Changing an antibody Fv against a bacterial DUF4258 domain

The Fv covers a surface rich in acidic side chains, running from a helix through a loop into a strand, with neighbouring loops at its edge. The target is a bacterial DUF4258 domain-containing protein.

Target sequence: MVHRFTEHALRVLEERNILREWVELTIAEPDYEETKPDGTRHYIRSIEAYGSRYLRVVVNERSEPPKIVTVFFDRRVSRRSR

Starting Fv: VH: QVQLQQSDAELVKPGASVKISCKASGYDFTSYMMHWAKQKPEQGLEWIGYINPENDSIKYNEKFKGKATLTADKSSSTAYMQLNSLTSEDSAVYFCKRAAFNHWGQGTTLTVSS VL: DIQMTQSPASLSVSVGETVTITCRASENINSSLAWYQQKQGKSPQLLVYAADNRADGVPSRFSGSGSGTQYSLKINSLQSEDFGSYYCQHSYGGTRTFGGGTRLEIK

Folding the sequences together gives this model.
């Protein structure tokens, strides 16, 4: 899979101990996906290895290669599912 | 474990509508999107669209807008696809598939015959 | 709309041979490509995701490769259980399109 991480996204991965493999799996096999009004693609997946919390990966697909703009655990997804 | 049980085969007349069901068990129904696909024996697979059962947001393949309507019922953990204005071109096997991992329904055969 | 061109449409081969199936996208799909196997009368089963990652439980004789617009599925040392149909599918940009399929038959 060919995605470029922004410097911000790389710092977040390190600061939050988010594994690169979690990000790649989330893009490849998401539980949910959506396109936001700003044109970014959002991929969402529960990460079993991290308490089944939902990882949101935000991708700018207008660039070549697409850029991973940011990554974070989205607590709102957990609240919506109950 | 995870199971997607689809409704039985249908034989219908042209111009009718049909509603195919996909009952989910073994997981939290609202935690994953549900996809639908069409397969004709000699033409392979076509993606129809997906629905988010949590909030009912939907994305359709443009070819199926107006033909297919996707819905989800949280209380019964069942996804539905309604096909309208049936013609012989709609005769196919239809599959539901859960997002993430490899979870497919068994298929529902639709035969549209005059 | 991104079209997927899959070849060959059918292939007759013997057990033990090596098979390559190809898929060409009309635009760059950035390795957002899956391969499915389907046995007659069954639902499709995922073999490869993201161009070159084998799904859990898939034998190592299956391998995916490619990037950009050109992708391949290779089956080394074909086994009798490998006969059936194979489909590529892109998932780029939130839509999905399948290739036309390849029927793999015993010679």
């Amino acid at each position: 899979m060919v995605h470029r991480f922004t410097e911000h996204a790389l710092r977040v991965l390190e600061e939050r101990n988010i594994l690169r493999e979690w990000v790649e799996l989330t893009i490849a096999e998401p539980d949910y996906e959506e396109t936001k009004p700003d044109g970014t693609r959002h991929y969402i997946r529960s990460i079993e290895a991290y308490g089944s919390r939902y990882l949101r990966v935000v991708v700018n697909e207008r660039s070549e290669p697409p850029k991973i703009v940011t990554v974070f655990f989205d607590r709102r997804v957990s609240r919506r599912s109950r | 474990q995870v199971q997607l049980q689809q409704s039985d085969a249908e034989l219908v007349k042209p111009g009718a509508s049909v509603k195919i069901s996909c009952k989910a068990s073994g997981y939290d129904f609202t935690s994953y999107m549900m996809h639908w696909a069409k397969q004709k024996p000699e033409q392979g697979l076509e993606w129809i669209g997906y629905i988010n059962p949590e909030n009912d947001s939907i994305k359709y393949n443009e070819k199926f807008k107006g033909k297919a309507t996707l819905t989800a019922d949280k209380s019964s953990s069942t996804a539905y696809m309604q096909l309208n204005s049936l013609t012989s071109e709609d005769s196919a096997v239809y599959f539901c598939k859960r997002a993430a991992f490899n979870h497919w329904g068994q298929g529902t055969t639709l035969t549209v015959s005059s | 709309d991104i079209q997927m061109t899959q070849s060959p449409a059918s292939l007759s081969v013997s057990v033990g041979e090596t098979v390559t199936i190809t898929c060409r996208a009309s635009e760059n799909i950035n390795s957002s490509l899956a391969w499915y196997q389907q046995k007659q009368g069954k639902s499709p089963q995922l073999l490869v995701y993201a161009a070159d990652n084998r799904a859990d439980g898939v034998p190592s004789r299956f391998s995916g490769s490619g990037s950009g617009t050109q992708y391949s599925l290779k089956i080394n040392s074909l086994q009798s259980e490998d006969f059936g149909s194979y489909y590529c599918q892109h998932s780029y940009g939130g839509t999905r399109t399948f290739g036309g399929g390849t029927r793999l038959e015993i010679k």

All structures here are computed, as is every verdict on binding; nothing is measured. H: and L: mark the binder's heavy and light chains, each numbered sequentially, and residues without a prefix belong to the target. Each step is compared with the template, the best design so far, which changes only when a step improves on it.

Step 1 puts isoleucine in place of H:Tyr32 in CDR-H1 and is predicted to diminish binding sharply. The tyrosine rests against Asp31, whereas the variant has no reliable pose. A branched aliphatic group may be a poor substitute for a flat ring here.

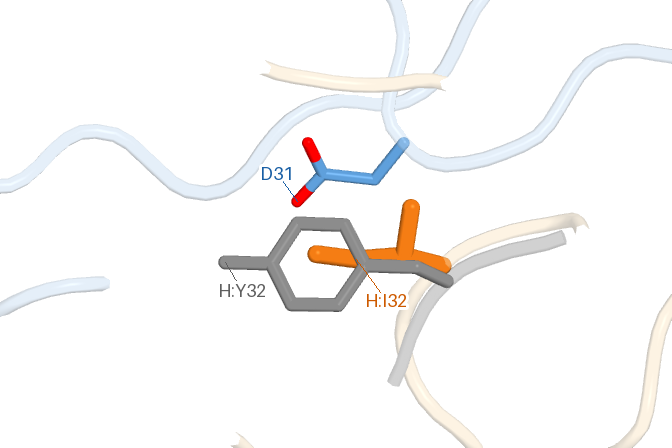
Isoleucine in place of H:Tyr32 near Asp31, overlaid on the template's pose, with the old side chain gray, the new one orange and target residues blue. The close-ups each come from a single predicted structure, whose polar contacts are dashed; only those that persist from model to model count as bonds in the text.

Step 2, serine in place of the framework residue L:Tyr49, is predicted to be very harmful. The ring lies across Leu25, Ala28 and Glu29 at the end of the helix. Serine is probably too small to cover that patch, and the complex cannot be placed with confidence.

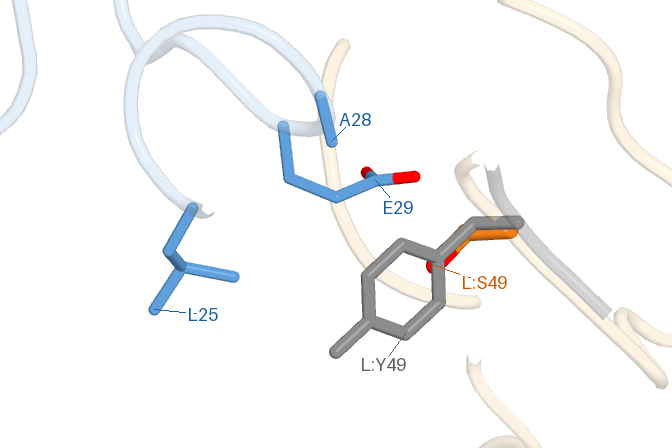
Serine in place of L:Tyr49, overlaid on the template's pose, with Leu25, Ala28 and Glu29.

With tyrosine in place of L:Ser31 and glycine in place of L:Tyr49, step 3 is predicted to bind far worse. The CDR-L1 serine only grazes Met1, and the variant's pose is uncertain. Losing the ring on the helix could suffice, so the new tyrosine cannot be judged separately.

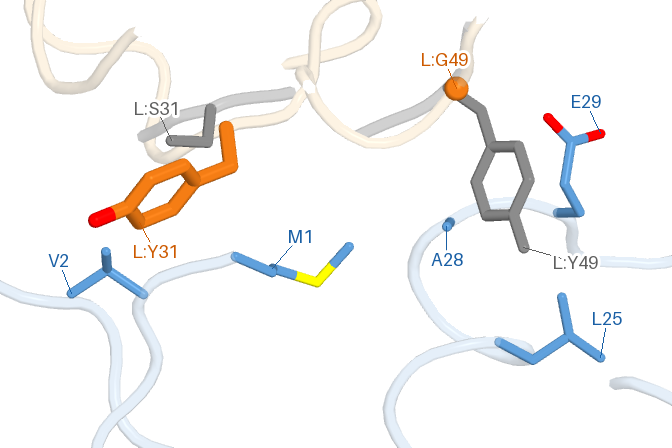
Tyrosine in place of L:Ser31 and glycine in place of L:Tyr49, overlaid on the template's pose, with Met1, Val2, Leu25, Ala28 and Glu29.

Step 4 combines aspartate in place of H:Glu54 with aspartate in place of L:Asn30 and is predicted to impair binding severely. In the template, the CDR-H2 glutamate leans on Arg80, while the CDR-L1 asparagine hydrogen-bonds to the Val2 backbone and touches Pro66. No dependable pose emerges. Shorter reach toward Arg80 or added charge near Glu64 could be responsible.

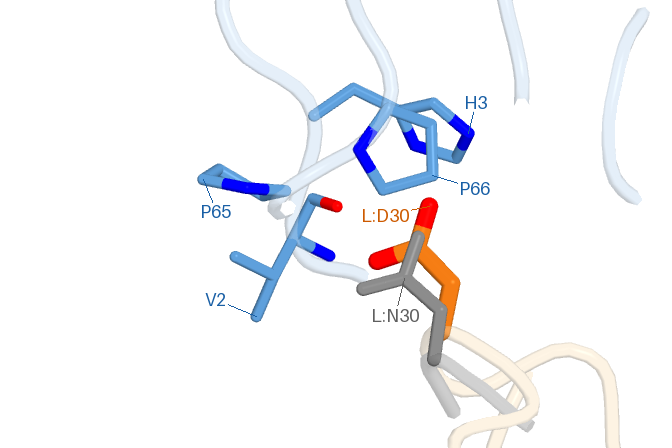
Aspartate in place of L:Asn30, overlaid on the template's pose, with Val2, His3, Pro65 and Pro66.

In step 5, tyrosine in place of L:Asn30 is predicted to boost binding. The backbone hydrogen bond to Val2 goes, but the ring lies against Val2, Pro65 and Pro66, and the residue hydrogen-bonds to Glu64. L:Tyr92 also settles onto Glu61 and Pro66. Prolines offer good surfaces for aromatic rings, which may explain the gain. This becomes the template.

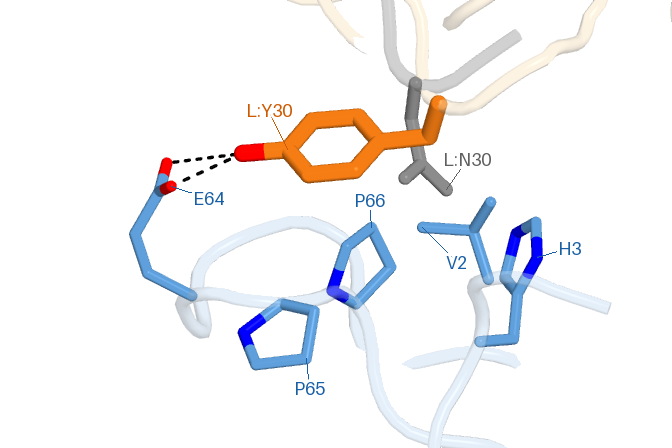
Tyrosine in place of L:Asn30, with Val2, His3, Glu64, Pro65 and Pro66.

Step 6 tries glycine in place of H:Ala100 in CDR-H3 and is predicted to be harmful. Alanine makes only glancing contacts, while glycine forms backbone hydrogen bonds with Pro30 and Arg45. However, H:Phe101 loses its packing on Leu25 and Arg45 and its backbone bond to Glu29. The more flexible loop seems to rearrange at a net cost.

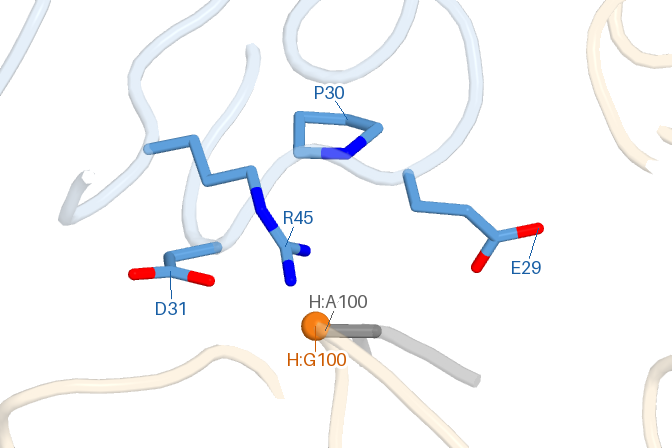
Glycine in place of H:Ala100, with Glu29, Pro30, Asp31 and Arg45.

Asparagine in place of L:Tyr92 in CDR-L3, step 7, is predicted to bind much worse. Packing on Glu61 and Pro66 gives way to no stable contact, the pose shifts, and distant H:Glu54 leaves Arg80. The ring apparently helps set the orientation of the whole Fv.

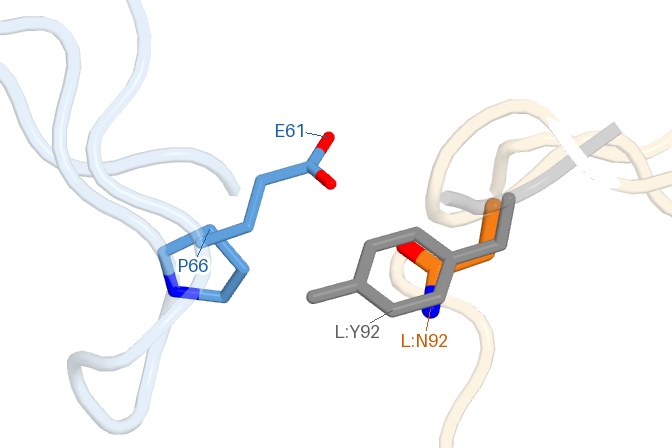
Asparagine in place of L:Tyr92, with Glu61 and Pro66.

Step 8 brings arginine in place of H:Met33 and valine in place of L:Tyr49, and is predicted to diminish binding greatly. The CDR-H1 methionine pairs its backbone with that of Asp31 and packs against Tyr32 and Glu33. The variant has no trustworthy pose, and since it also removes the ring from the helix, arginine's share is unknown.

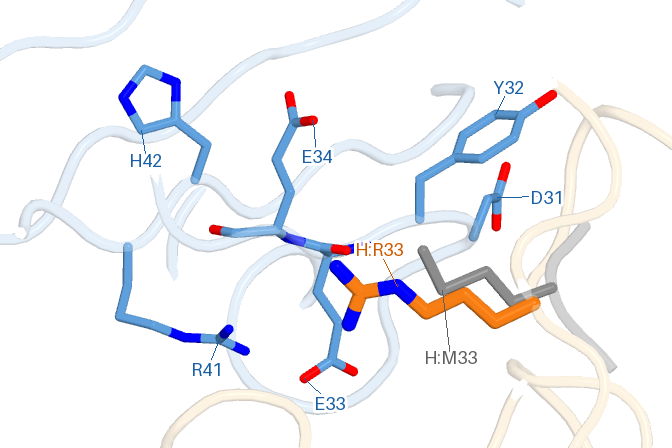
Arginine in place of H:Met33, overlaid on the template's pose, with Asp31, Tyr32, Glu33, Glu34, Arg41 and His42.

For step 9, tyrosine in place of L:Arg96 in CDR-L3 is predicted to be highly harmful. Arginine forms a salt bridge with Glu33, which a neutral ring cannot reproduce. The pose becomes unreliable, suggesting that this charge pair is an anchor.

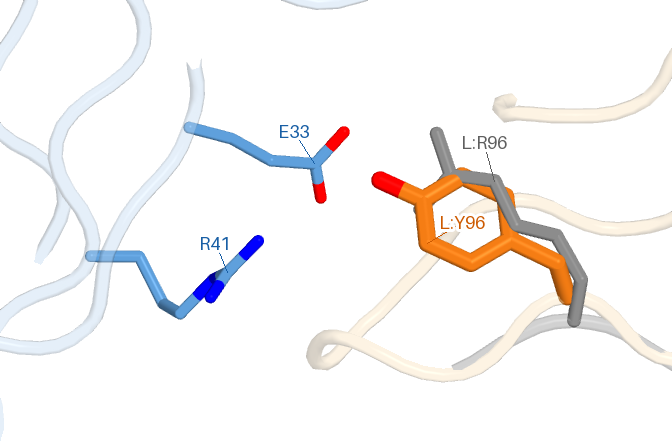
Tyrosine in place of L:Arg96, overlaid on the template's pose, with Glu33 and Arg41.

Step 10, with histidine in place of H:Tyr32 and glycine in place of H:Phe101, is predicted to improve binding. Histidine keeps a ring against Asp31 and adds a hydrogen bond to it. Glycine gives up packing on Leu25, Glu29 and Arg45 but retains the backbone bond to Glu29. Neither change can be credited alone, and both enter the template.

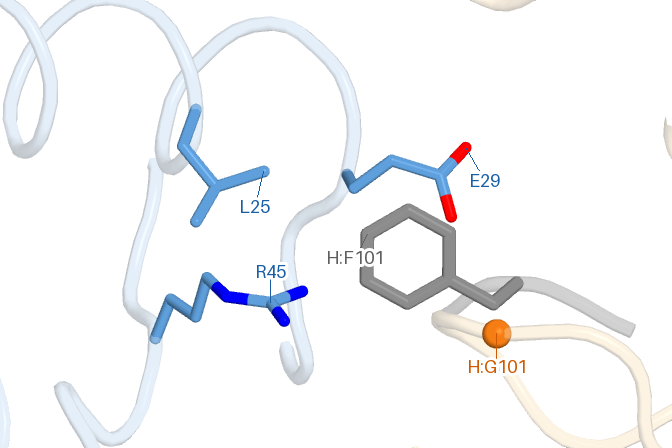
Glycine in place of H:Phe101, with Leu25, Glu29 and Arg45.

Glutamate in place of H:Ser31 in CDR-H1 is predicted to impair binding in step 11. The backbone hydrogen bond to Tyr32 survives, but neighbouring H:His32 loses its bond to Asp31. Extra negative charge may be unwelcome near this acidic strand.

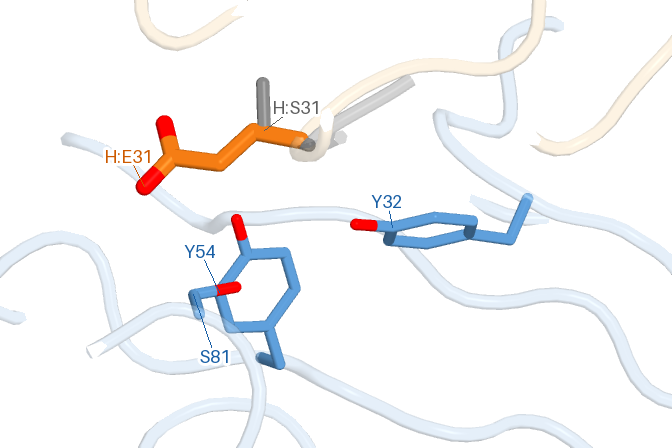
Glutamate in place of H:Ser31, with Tyr32, Tyr54 and Ser81.

Step 12 puts leucine in place of H:His32 and is predicted to bind worse. Leucine still touches Asp31, but its side chain cannot hydrogen-bond and is not flat. As with isoleucine, an aliphatic group seems ill suited to this position.

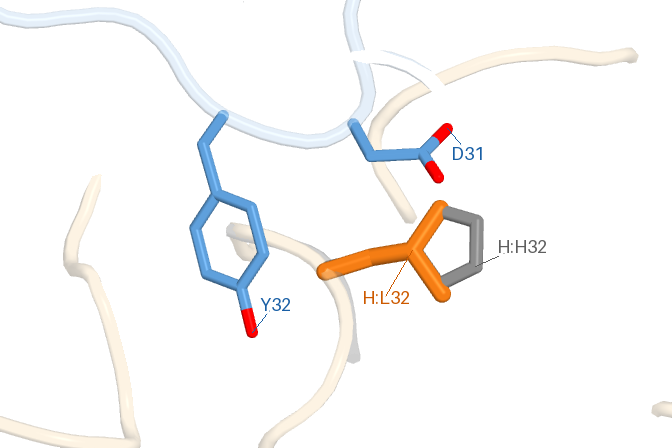
Leucine in place of H:His32, with Asp31 and Tyr32.

In step 13, asparagine in place of L:Gly94 in CDR-L3 is predicted to diminish binding. Both residues merely brush Glu33 and Arg41, asparagine also skims Thr35, and L:Gly93 gains a backbone hydrogen bond to Arg41. These contacts do not explain the decline.

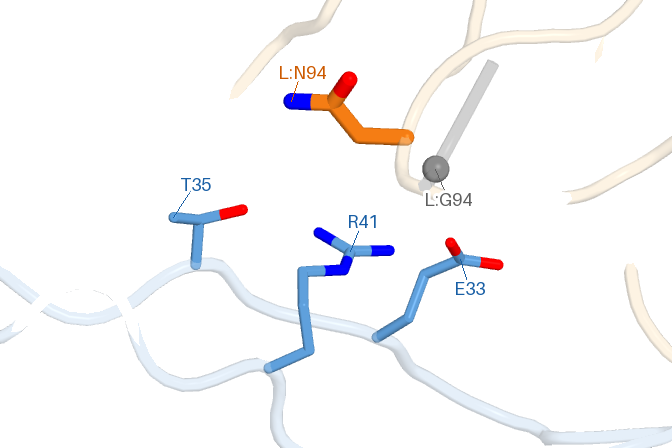
Asparagine in place of L:Gly94, with Glu33, Thr35 and Arg41.

Step 14, tyrosine in place of L:Ser32 in CDR-L1, is predicted to be helpful. Serine has no lasting contact, whereas tyrosine packs against His3, Ile27 and Glu61 and hydrogen-bonds to His3 and Glu61. L:Leu46 and L:Ala50 also meet Glu29 and Glu24, respectively. Filling this space apparently outweighs the costs: L:Asp52 approaches the like-charged Glu24, H:His32 loses its hydrogen bond to Asp31, and L:Tyr92 leaves Pro66. The template takes on this change.

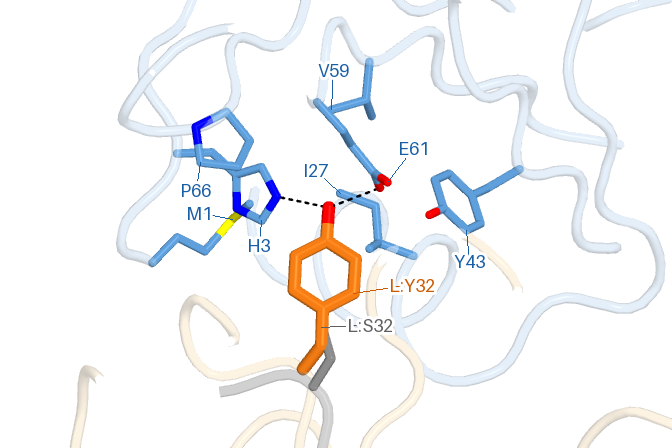
Tyrosine in place of L:Ser32, with Met1, His3, Ile27, Tyr43, Val59, Glu61 and Pro66.

Step 15 pairs phenylalanine in place of H:Tyr50 with tyrosine in place of H:Ala100 and is predicted to bind worse. The CDR-H2 ring still rests on Glu33. The new tyrosine packs against Glu29 and Arg45 and hydrogen-bonds to the latter, and H:His32 regains its bond to Asp31, though L:Tyr30 slips off Val2. The contacts give no clear cause, and either change could be responsible.

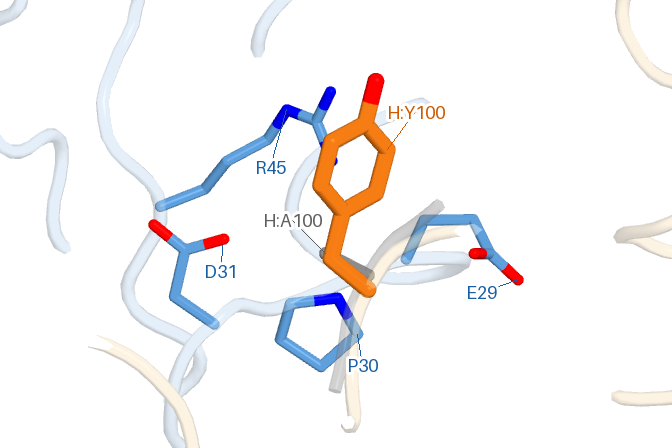
Tyrosine in place of H:Ala100, with Glu29, Pro30, Asp31 and Arg45.

Asparagine in place of H:Thr30 in CDR-H1, step 16, is predicted to be harmless but no better, so threonine stays. Both residues hydrogen-bond to Tyr32 through their backbone, which probably makes the side chain less important.

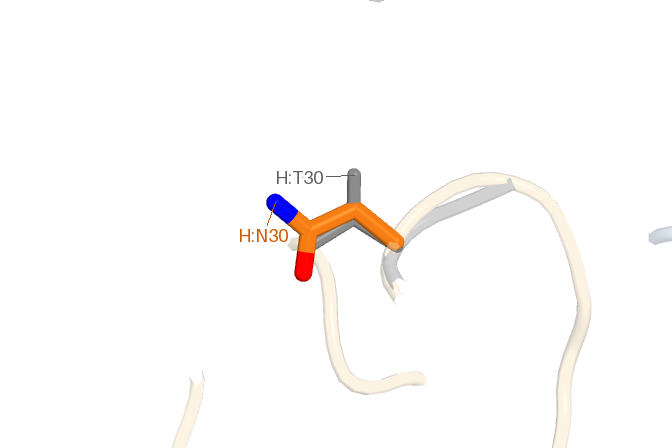
Asparagine in place of H:Thr30, with no target residue near enough to draw.

With phenylalanine in place of H:His32 and asparagine in place of L:Tyr30, step 17 is predicted to leave binding about the same. Phenylalanine keeps a ring on Asp31. Asparagine retains Pro66 but gives up Val2, Glu64 and Pro65. Neighbours may compensate, as L:Asn28 hydrogen-bonds to Glu64, L:Ser31 meets Met1 and L:Tyr92 returns to Pro66. The two changes could also offset each other. The template stands.

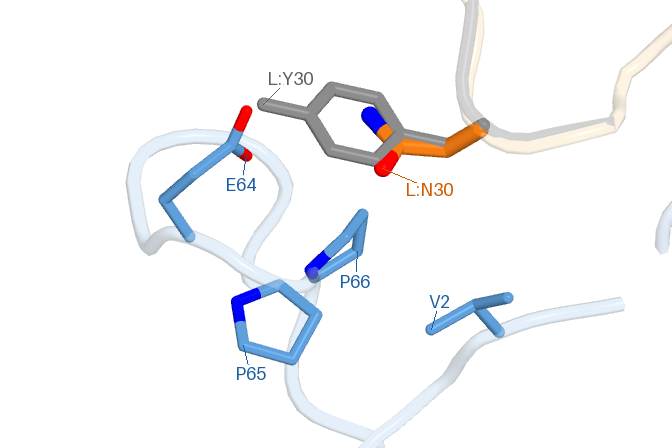
Asparagine in place of L:Tyr30, with Val2, Glu64, Pro65 and Pro66.

Step 18 puts phenylalanine in place of L:Tyr32 and is predicted to impair binding. The ring still packs against His3 and Ile27 and now touches Tyr43, but the packing on Glu61 and the hydrogen bonds to His3 and Glu61 disappear. The hydroxyl therefore appears to matter alongside the ring.

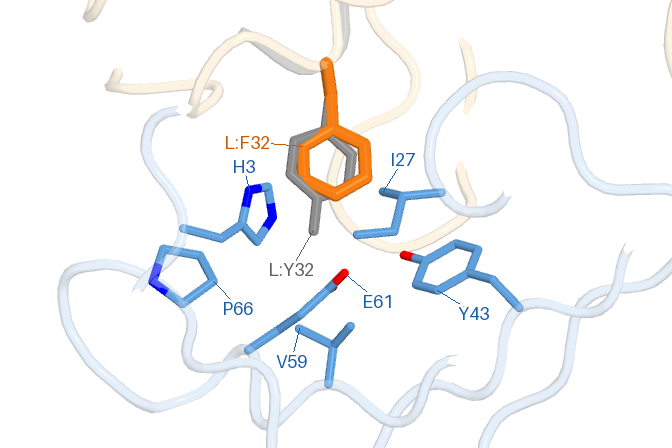
Phenylalanine in place of L:Tyr32, with His3, Ile27, Tyr43, Val59, Glu61 and Pro66.

The best design overall comes from step 14 and carries H:His32, H:Gly101, L:Tyr30 and L:Tyr32. It is predicted to bind far better than the starting Fv, with a confidently modelled interface.

Final Fv: VH: QVQLQQSDAELVKPGASVKISCKASGYDFTSHMMHWAKQKPEQGLEWIGYINPENDSIKYNEKFKGKATLTADKSSSTAYMQLNSLTSEDSAVYFCKRAAGNHWGQGTTLTVSS VL: DIQMTQSPASLSVSVGETVTITCRASENIYSYLAWYQQKQGKSPQLLVYAADNRADGVPSRFSGSGSGTQYSLKINSLQSEDFGSYYCQHSYGGTRTFGGGTRLEIK

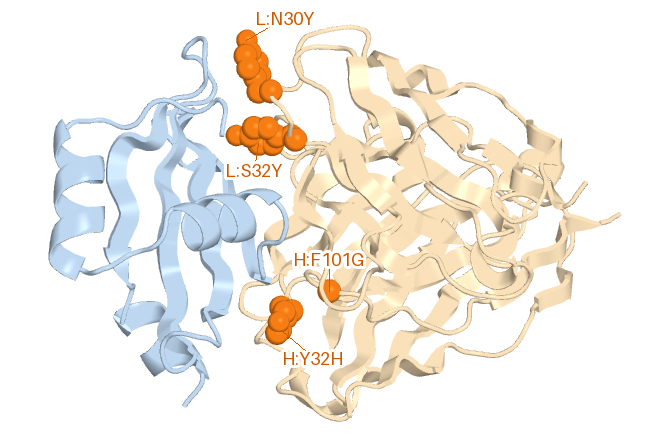
The whole final complex, with the target pale blue, the binder pale orange and side chains that differ from the start as orange spheres.

For this target, the predictions favor light-chain rings on the helix and loops: L:Tyr49 over Leu25, Ala28 and Glu29, L:Tyr92 against Glu61, and L:Tyr32 with its hydroxyl available to His3 and Glu61. L:Tyr30 suits Val2, Pro65 and Pro66, though it may be less necessary once L:Tyr32 is present. Along the strand, they favor the positive charge of L:Arg96 opposite Glu33 and a flat ring such as H:His32 against Asp31. The heavy chain also holds on through its backbone, with H:Thr30 and H:Ser31 bonding to Tyr32, H:Met33 to Asp31, and H:Gly101 to Glu29.

The predictions argue against small residues at L:49 or L:92, aliphatic ones at H:32, glutamate at H:31, and removing the charge at L:96. They also favor leaving H:Ala100 and L:Gly94 alone, since variants there are predicted to bind worse even when new hydrogen bonds appear.